A tyrosine in a loop of the target is the landmark of this site, lying between an arginine and a threonine, just past a short helix rich in polar side chains. The target is a DNA-binding protein from Weissella, or possibly one domain of it, and the binder is a helical minibinder of 90 residues. Every structure here is a model, and every verdict on binding is a prediction drawn from that model, not a measurement.

Target sequence: MSRKVSEIKDRGLPMMNVSEVAACIFGRSVQNFSATIRYTSKFKREVPDMGNGNRSKYKRSDVLRFYKLRNWYD

Starting binder: SEEEEEELEKDPEFRKVARFVIKGLKKKYRKELKEAVKSGDIDRLARLIVKYVIPPGMKPPLKDKDFVRSLRLQARLRIKMARKEGFEEQ

Modelled complex:
Amino acid sequence: MSRKVSEIKDRGLPMMNVSEVAACIFGRSVQNFSATIRYTSKFKREVPDMGNGNRSKYKRSDVLRFYKLRNWYD
Amino acid sequence: SEEEEEELEKDPEFRKVARFVIKGLKKKYRKELKEAVKSGDIDRLARLIVKYVIPPGMKPPLKDKDFVRSLRLQARLRIKMARKEGFEEQ
Repeated sequence: MSRKVSEIKDRGLPMMNVSEVAACIFGRSVQNFSATIRYTSKFKREVPDMGNGNRSKYKRSDVLRFYKLRNWYD
Repeated sequence: SEEEEEELEKDPEFRKVARFVIKGLKKKYRKELKEAVKSGDIDRLARLIVKYVIPPGMKPPLKDKDFVRSLRLQARLRIKMARKEGFEEQ
């Protein structure tokens, strides 16, 4: 179920879930973020999924470093 | 790559998002989705996904090969998922 981008709150934790990354860093719905960034080669390489296979978890420092890159795509 | 496709196809996170997008497309663009799935036209479905998930004011990065490749892979898998459910195959 998709929630509005404006309704997602950043918990401020070192590990972020996909909703936080999409909404709070990229300002995008999970569907947009997934279609445009999450499954590209560059994002997968630079921001490794640290989850257990069921729930994605991303290291906040990796996400922020990626967001600041000049290019988000290989 | 076939390894990348197999990995993504089995990924519960991808499958969850894919179901949401297909549901939305069925509701908003049923005819167009049906035609893309019937024909197996990956690029037609890819354009439909972009139309649905990217707001009108945002420009999709169509010149970036990494984006286009990823989007096409996602579209191909979504066609496979829709066909498994019997959607628009008959």

The binder's first and second helices approach the target's Tyr39, its fourth helix meets the target's Gln31 and Asn32, and its fifth helix and the preceding loop reach the target's Thr40 and Tyr73. Each trial makes replacements in the binder and compares the result with the parent, the best design up to that point.

Does p.Asp64Ser/p.Ser70Ala reduce the binder's predicted affinity for the target? No, it raises it, and this variant becomes the parent. Loop residue 64 rests against the target's Tyr73 before and after. In the fifth helix, Ala70 stays against the target's Thr40 but gives up the serine's hydrogen bond to the Tyr39 backbone. Alanine suits a helix, and shedding a negative charge near the target's acidic tail may help, though the two effects cannot be separated.

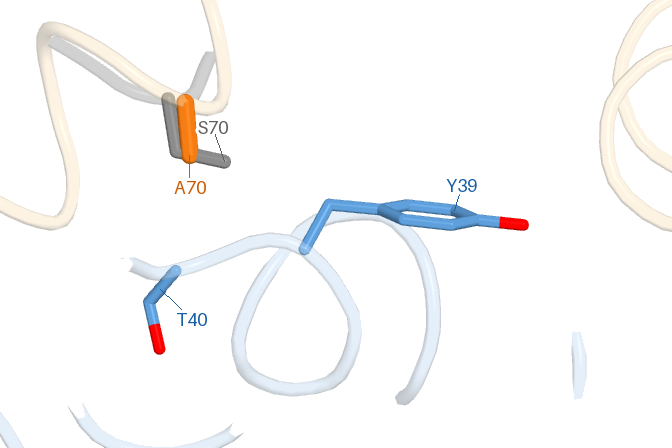
The binder's p.Ser70Ala beside the target's Tyr39 and Thr40, with the old side chain gray, the new one orange and target residues blue. These views use one predicted model apiece and draw its polar contacts as dashes; the discussion ignores those that don't recur across predictions.

Good or bad for predicted binding: p.Arg30Gly/p.Arg44Ala/p.Gln74Met? Very bad, and no reliable complex emerges. In the parent, Gln74 of the fifth helix lies against the target's Tyr39 and hydrogen-bonds to its Ser34 backbone, a bond methionine cannot supply. Neither binder arginine has a lasting target contact, but glycine could loosen the third helix.

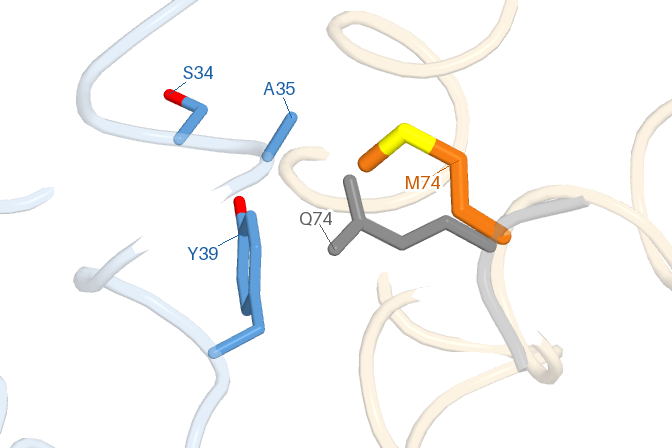
The binder's p.Gln74Met with the target's Ser34, Ala35 and Tyr39.

Is p.Leu8Trp/p.Val53Tyr/p.Leu71Phe worth making? Probably not; binding is predicted to fall steeply, and the binder's placement becomes uncertain. The parent's Leu8 sits against the target's Tyr39, its Val53 against Gln31 and Asn32, and its Leu71 just within reach of Ala35. Putting aromatic rings at all three positions may overcrowd the interface.

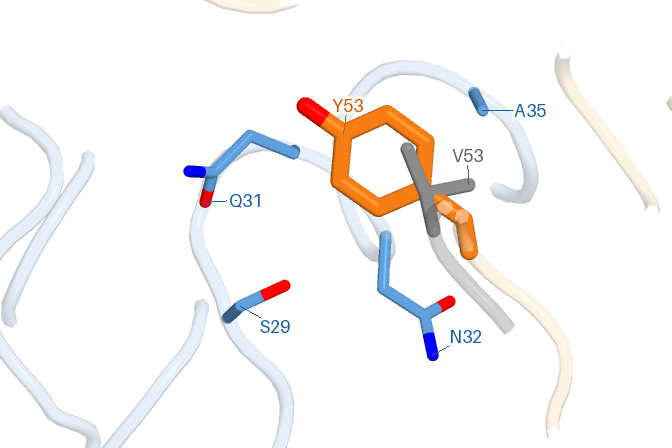
The binder's p.Val53Tyr, overlaid on the parent's pose, near the target's Gln31, Asn32 and Ala35.

Is the p.Lys28Phe/p.Lys38Arg variant predicted to bind worse than the parent? Yes, much worse, with no dependable binding arrangement. These binder lysines, in the second and third helices, have no stable contact with the target, so the contacts do not explain the loss.

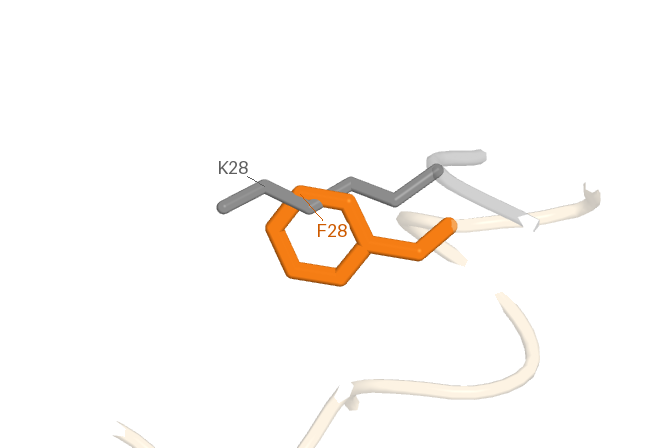
The binder's p.Lys28Phe, overlaid on the parent's pose, with no target residue near enough to draw.

If p.Phe20Ser/p.Lys28Phe/p.Arg78Met were built, would it be expected to beat the parent? Most likely, yes, and it becomes the new parent. In the second helix, Phe20 leans on the target's Ser2 and Gln31, whereas Ser20 hydrogen-bonds to Gln31 through both backbone and side chain. The binder's Glu13 shifts its hydrogen bond from the backbone of the target's Ser56 to the side chain, Val17 moves from the target's Gln31 to Ser34, and Glu4 loses its salt bridge to the target's Lys44.

Binder positions 28 and 78 stay clear of the target, so a small polar partner for the glutamine is the likeliest explanation, though it is not tested alone. Phe28 is evidently tolerable in this company.

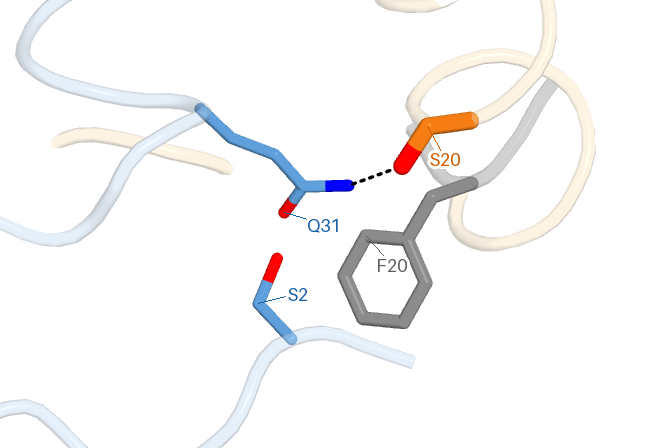
The binder's p.Phe20Ser with the target's Ser2 and Gln31.

What is p.Ser20Tyr/p.Ile54Glu likely to do to binding? It is predicted to diminish it greatly. Tyr20 only grazes the target's Gln31, forfeiting the serine's hydrogen bonds. In the loop, Ile54's contact with the target's Thr36 gives way to a glutamate that merely brushes Arg28, Asn32 and Thr36. The binder's Glu13 also loses its bond to the target's Ser56, and Met58 leaves the target's Arg28. The result fits a preference for a small residue at 20, although the new charge may share the blame.

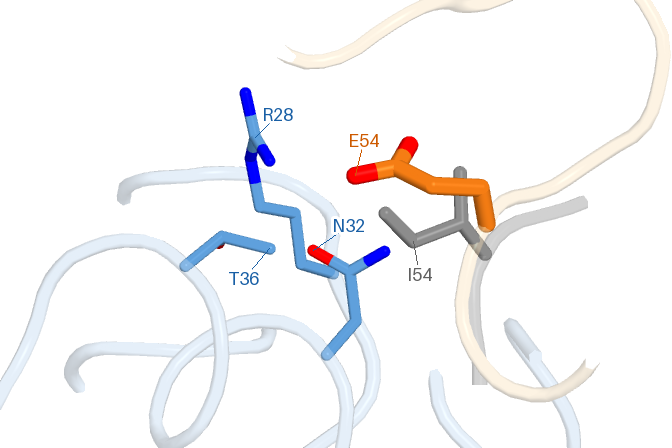
The binder's p.Ile54Glu with the target's Arg28, Asn32 and Thr36.

Does p.Leu8Asn/p.Glu13Asp/p.Asp66Asn lower predicted affinity? Yes, sharply, and the binder shifts position. Asn8 adds hydrogen bonds to the target's Tyr39 backbone and Lys44. The shorter Asp13 keeps the salt bridge to the target's Arg38 and the bond to Ser56, but no longer nestles along Asn54 to Ser56. In the fifth helix, the parent's Asp66 hydrogen-bonds to the target backbone at Ser41, Lys42 and Asp74, while Asn66 hardly reaches them. Backbone NH groups make good partners for a carboxylate, which may outweigh repulsion from the target's Asp74.

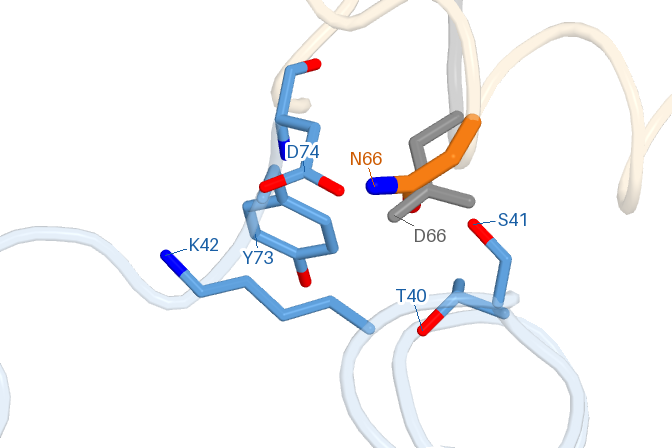
The binder's p.Asp66Asn with the target's Thr40, Ser41, Lys42, Tyr73 and Asp74.

Is p.Asp11Ala/p.Glu13Ala/p.Ile54Asn good or bad for modelled binding? Bad. Ala13 cannot form the glutamate's salt bridge to the target's Arg38 or its hydrogen bond to Ser56, which plausibly contributes. Ala11 drops a faint contact with the target's Tyr39, and Asn54 leaves the target's Thr36 to skim Asn32. The binder's Tyr52 settles onto the target's Gln31 without making up the difference.

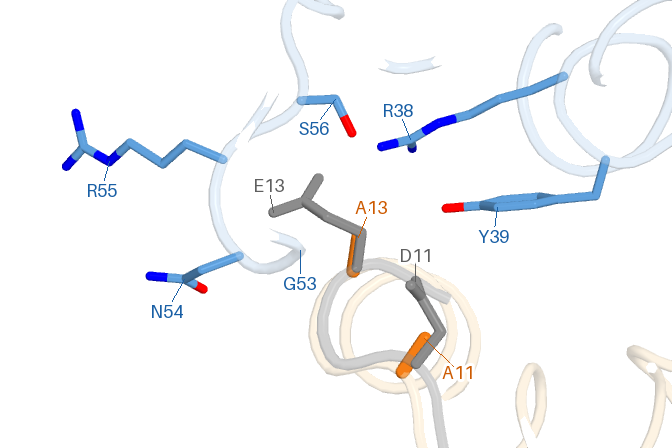
The binder's p.Glu13Ala and p.Asp11Ala near the target's Arg38, Tyr39 and Ser56.

Would p.Ser20Gln/p.Tyr52Arg/p.Asp66Lys be worth trying? Probably not; a large drop in binding is predicted, and the model finds no convincing placement. Lys66 reverses the charge of a residue that bonds to the target's backbone near Lys42. Gln20 may be too long to reproduce the serine's bonds to the target's Gln31, and Arg52 replaces a tyrosine that only just meets that glutamine.

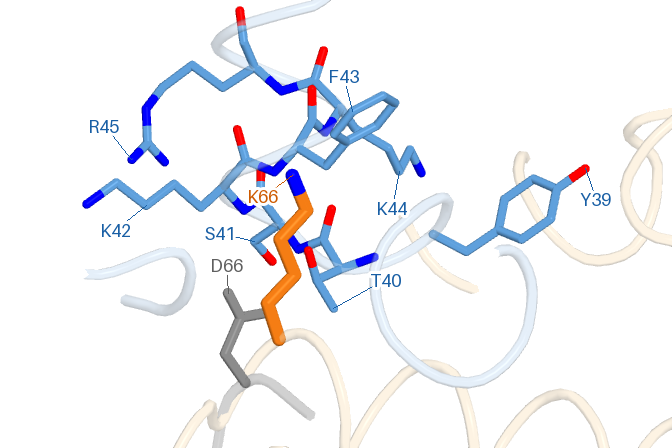
The binder's p.Asp66Lys, overlaid on the parent's pose, near the target's Thr40, Ser41, Lys42 and Lys44.

Is p.Glu13Asp/p.Pro61Trp/p.Asp66Tyr a weaker predicted binder than the parent? Yes, far weaker, with no trustworthy complex to inspect. Asp13 shortens the reach toward the target's Arg38 loop, Trp61 replaces a compact loop proline lying on the target's Tyr73, and Tyr66 puts a bulky ring where a carboxylate meets the target's backbone. Any of these could contribute.

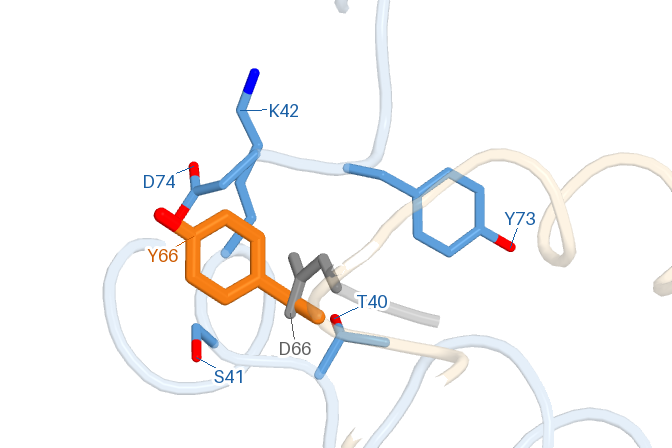
The binder's p.Asp66Tyr, overlaid on the parent's pose, near the target's Ser41, Lys42, Tyr73 and Asp74.

Assuming p.Val53Thr/p.Pro61Glu were built, would it be predicted to outdo the parent? Probably not; it falls far short, and its position on the target is unresolved. Threonine keeps valine's shape but puts a hydroxyl where the fourth helix presses on the target's Gln31 and Asn32. Glu61 removes the proline ring from the target's Tyr73 and brings charge toward its acidic tail. One or both spots may need a compact nonpolar side chain.

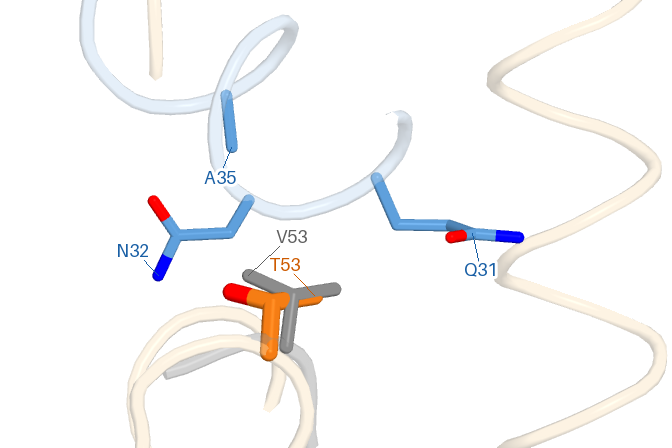
The binder's p.Val53Thr with the target's Gln31, Asn32 and Ala35.

How is p.Leu8Glu/p.Phe14Val/p.Tyr52Asn expected to affect binding? It likely diminishes it a great deal. Glu8 trades contact with the target's Tyr39 for a salt bridge to Lys44. Val14 still touches that tyrosine but lacks the hydrogen bond made by Phe14's backbone, and Asn52 falls out of reach of the target's Gln31. The binder's Ser20 loses its backbone bond to Gln31, while Asp66 gains a bond to the target's Ser41. Nonpolar cover for the tyrosine may matter more than the new ion pair.

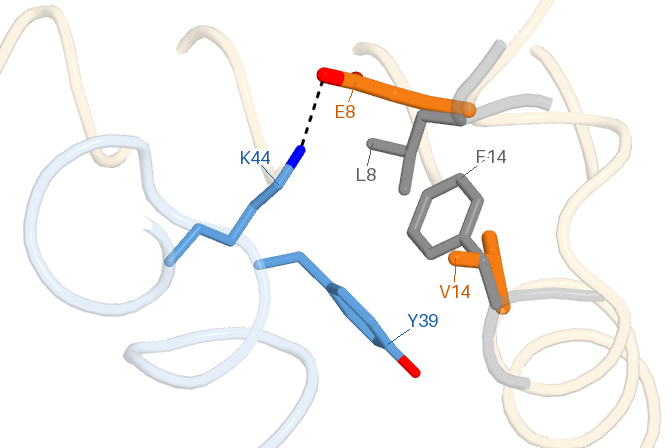
The binder's p.Phe14Val and p.Leu8Glu with the target's Tyr39 and Lys44.

Does p.Glu13Lys/p.Ile54Arg/p.Leu71Ala reduce computed affinity? Yes, severely, leaving no credible docking. Lys13 puts positive charge where glutamate pairs with the target's Arg38, and Arg54 adds more in place of the isoleucine on the target's Thr36. Repulsion from this basic surface is a reasonable inference. Ala71 also shrinks a leucine that lightly meets the target's Ala35.

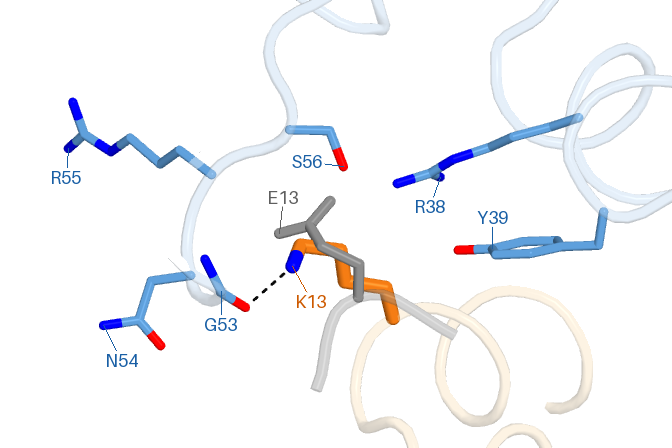
The binder's p.Glu13Lys with the target's Arg38, Asn54, Arg55 and Ser56.

Good or bad for predicted binding: p.Val17Phe/p.Ile54Gly/p.Met58Tyr? Neither; it is about even, and the parent stays. Val17 touches the target's Ser34, whereas Phe17 spreads across Gln31, Ser34, Ala35 and Tyr39. Gly54 gives up the target's Thr36, but Tyr58 takes over that contact, leaving the methionine's partner, Arg28. The binder's Glu4, Tyr52 and Gln74 also gain contacts. Gains and losses may cancel, and Ile54 appears dispensable in this setting.

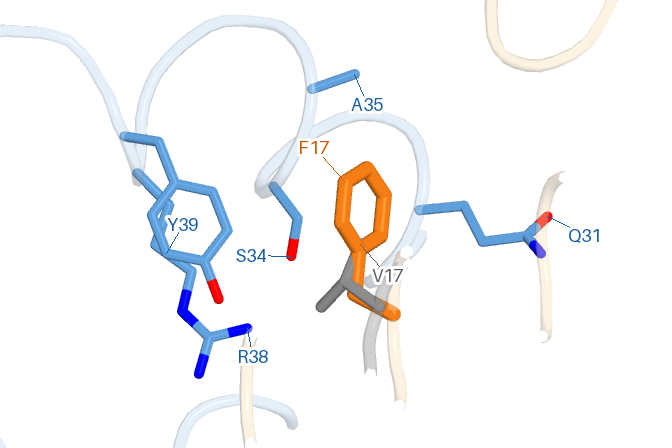
The binder's p.Val17Phe with the target's Gln31, Ser34, Ala35 and Tyr39.

Is p.Pro12Ile/p.Ile49Leu/p.Ile54Leu worth a try? Probably not; predicted binding plunges, and the model cannot place the binder with confidence. The parent's Pro12 and Ile49 only skim the target's Gly53 and Ala35, respectively, and leucine at 54 retains the nonpolar character facing the target's Thr36. The contacts offer little explanation, though losing proline at the start of the second helix might disturb the fold.

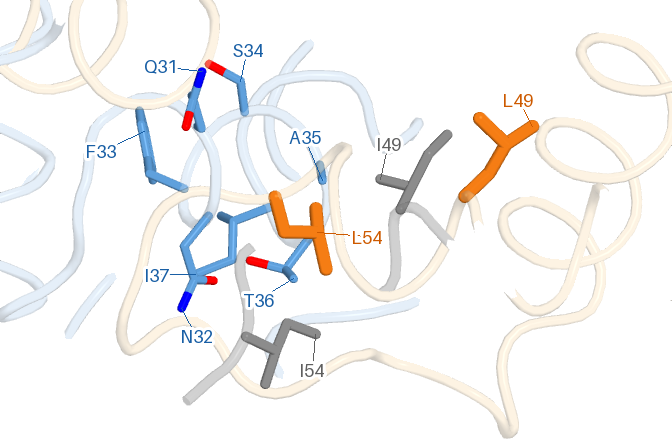
The binder's p.Ile54Leu and p.Ile49Leu, overlaid on the parent's pose, near the target's Asn32, Ala35 and Thr36.

Is the p.Phe14Ile/p.Val17Ile/p.Met58Phe variant expected to bind worse than the parent? Yes, much worse. Ile14, like valine earlier, touches the target's Tyr39 without the backbone hydrogen bond. Ile17 moves from the target's Ser34 to Val30 and Gln31, and Phe58 loses hold of Arg28. Despite some new contacts elsewhere, the binder's Glu13 lies less snugly on the target's Arg55 and Ser56, and Ser20 loses its backbone bond. Beta-branched residues at 14 may seat the second helix poorly.

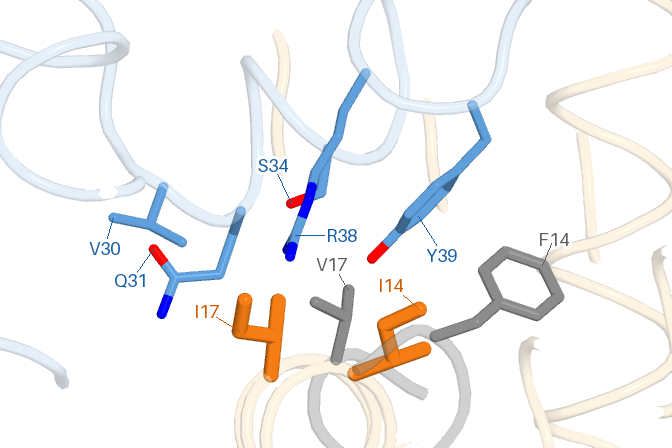
The binder's p.Val17Ile and p.Phe14Ile with the target's Val30, Gln31, Ser34 and Tyr39.

If p.Ile49Asp/p.Pro55Asp/p.Leu71Met were built, should it beat the parent? Probably not; it is predicted to trail far behind. Asp55 hydrogen-bonds to the target's Asn32, which the proline only grazes, and Met71 closes in on Ala35. The binder's Asp66 adds a bond to the target's Ser41. However, Asp49 loses a slight contact with the target's Ala35, and the binder's Glu13 lets go of the target's Arg55 and Ser56. Charge at a nonpolar position in the fourth helix may unsettle the fold.

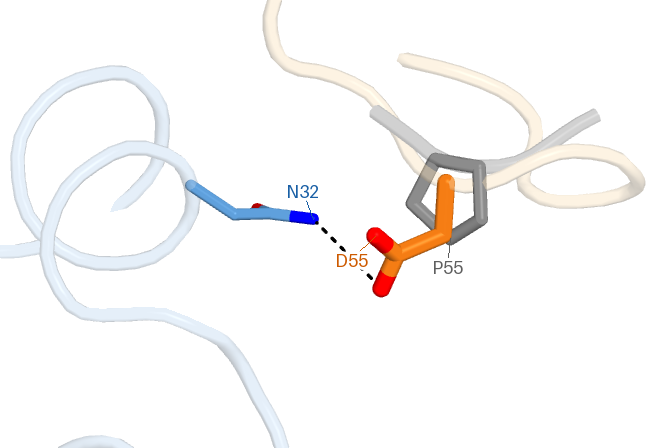
The binder's p.Pro55Asp with the target's Asn32.

What is p.Ile49Val/p.Ser64Lys likely to do to binding? The prediction is a large loss. Val49 no longer reaches the target's Ala35, and Lys64 abandons the serine's contact with Tyr73. A long, flexible lysine may fit this loop poorly, but such modest contact changes hardly account for the size of the drop.

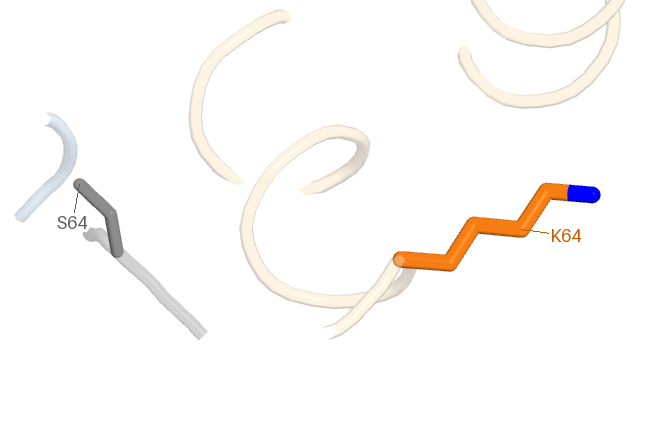
The binder's p.Ser64Lys, with the parent overlaid on the new pose and no target residue near enough to draw.

The best design overall carries p.Phe20Ser/p.Lys28Phe/p.Asp64Ser/p.Ser70Ala/p.Arg78Met. It is predicted to bind better than the starting binder, with a confidently modelled interface.

Final binder: SEEEEEELEKDPEFRKVARSVIKGLKKFYRKELKEAVKSGDIDRLARLIVKYVIPPGMKPPLKSKDFVRALRLQARLMIKMARKEGFEEQ

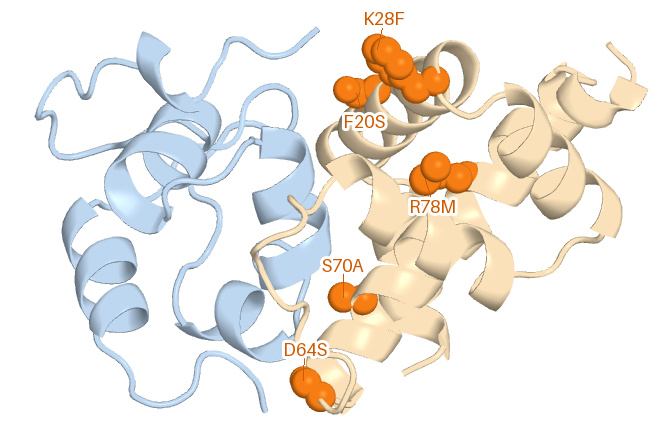
The final complex, with the target pale blue, the binder pale orange and side chains that differ from the start as orange spheres.

Because replacements always come in groups, the preferences at single positions are inferences. The predictions favor nonpolar cover for the target's Tyr39 from the binder's Leu8 and Phe14, a glutamate at 13 reaching the target's Arg38 and Ser56, and an aspartate at 66 meeting the target's backbone around Ser41 and Lys42. They favor a small hydrogen-bonding residue at 20 and a compact nonpolar one at 53 beside the target's Gln31. Pro61, Ser64 and Phe67 of the binder surround the target's Tyr73, and its Ala70 suffices against the target's Thr40. Binder positions 17, 54 and 58 allow some joint reshaping.

The predictions disfavor shortening, neutralizing or reversing the acids at binder positions 13 and 66, adding bulk at 20, 53 or 61, using beta-branched residues at 14, and trading nonpolar contacts for isolated polar bonds.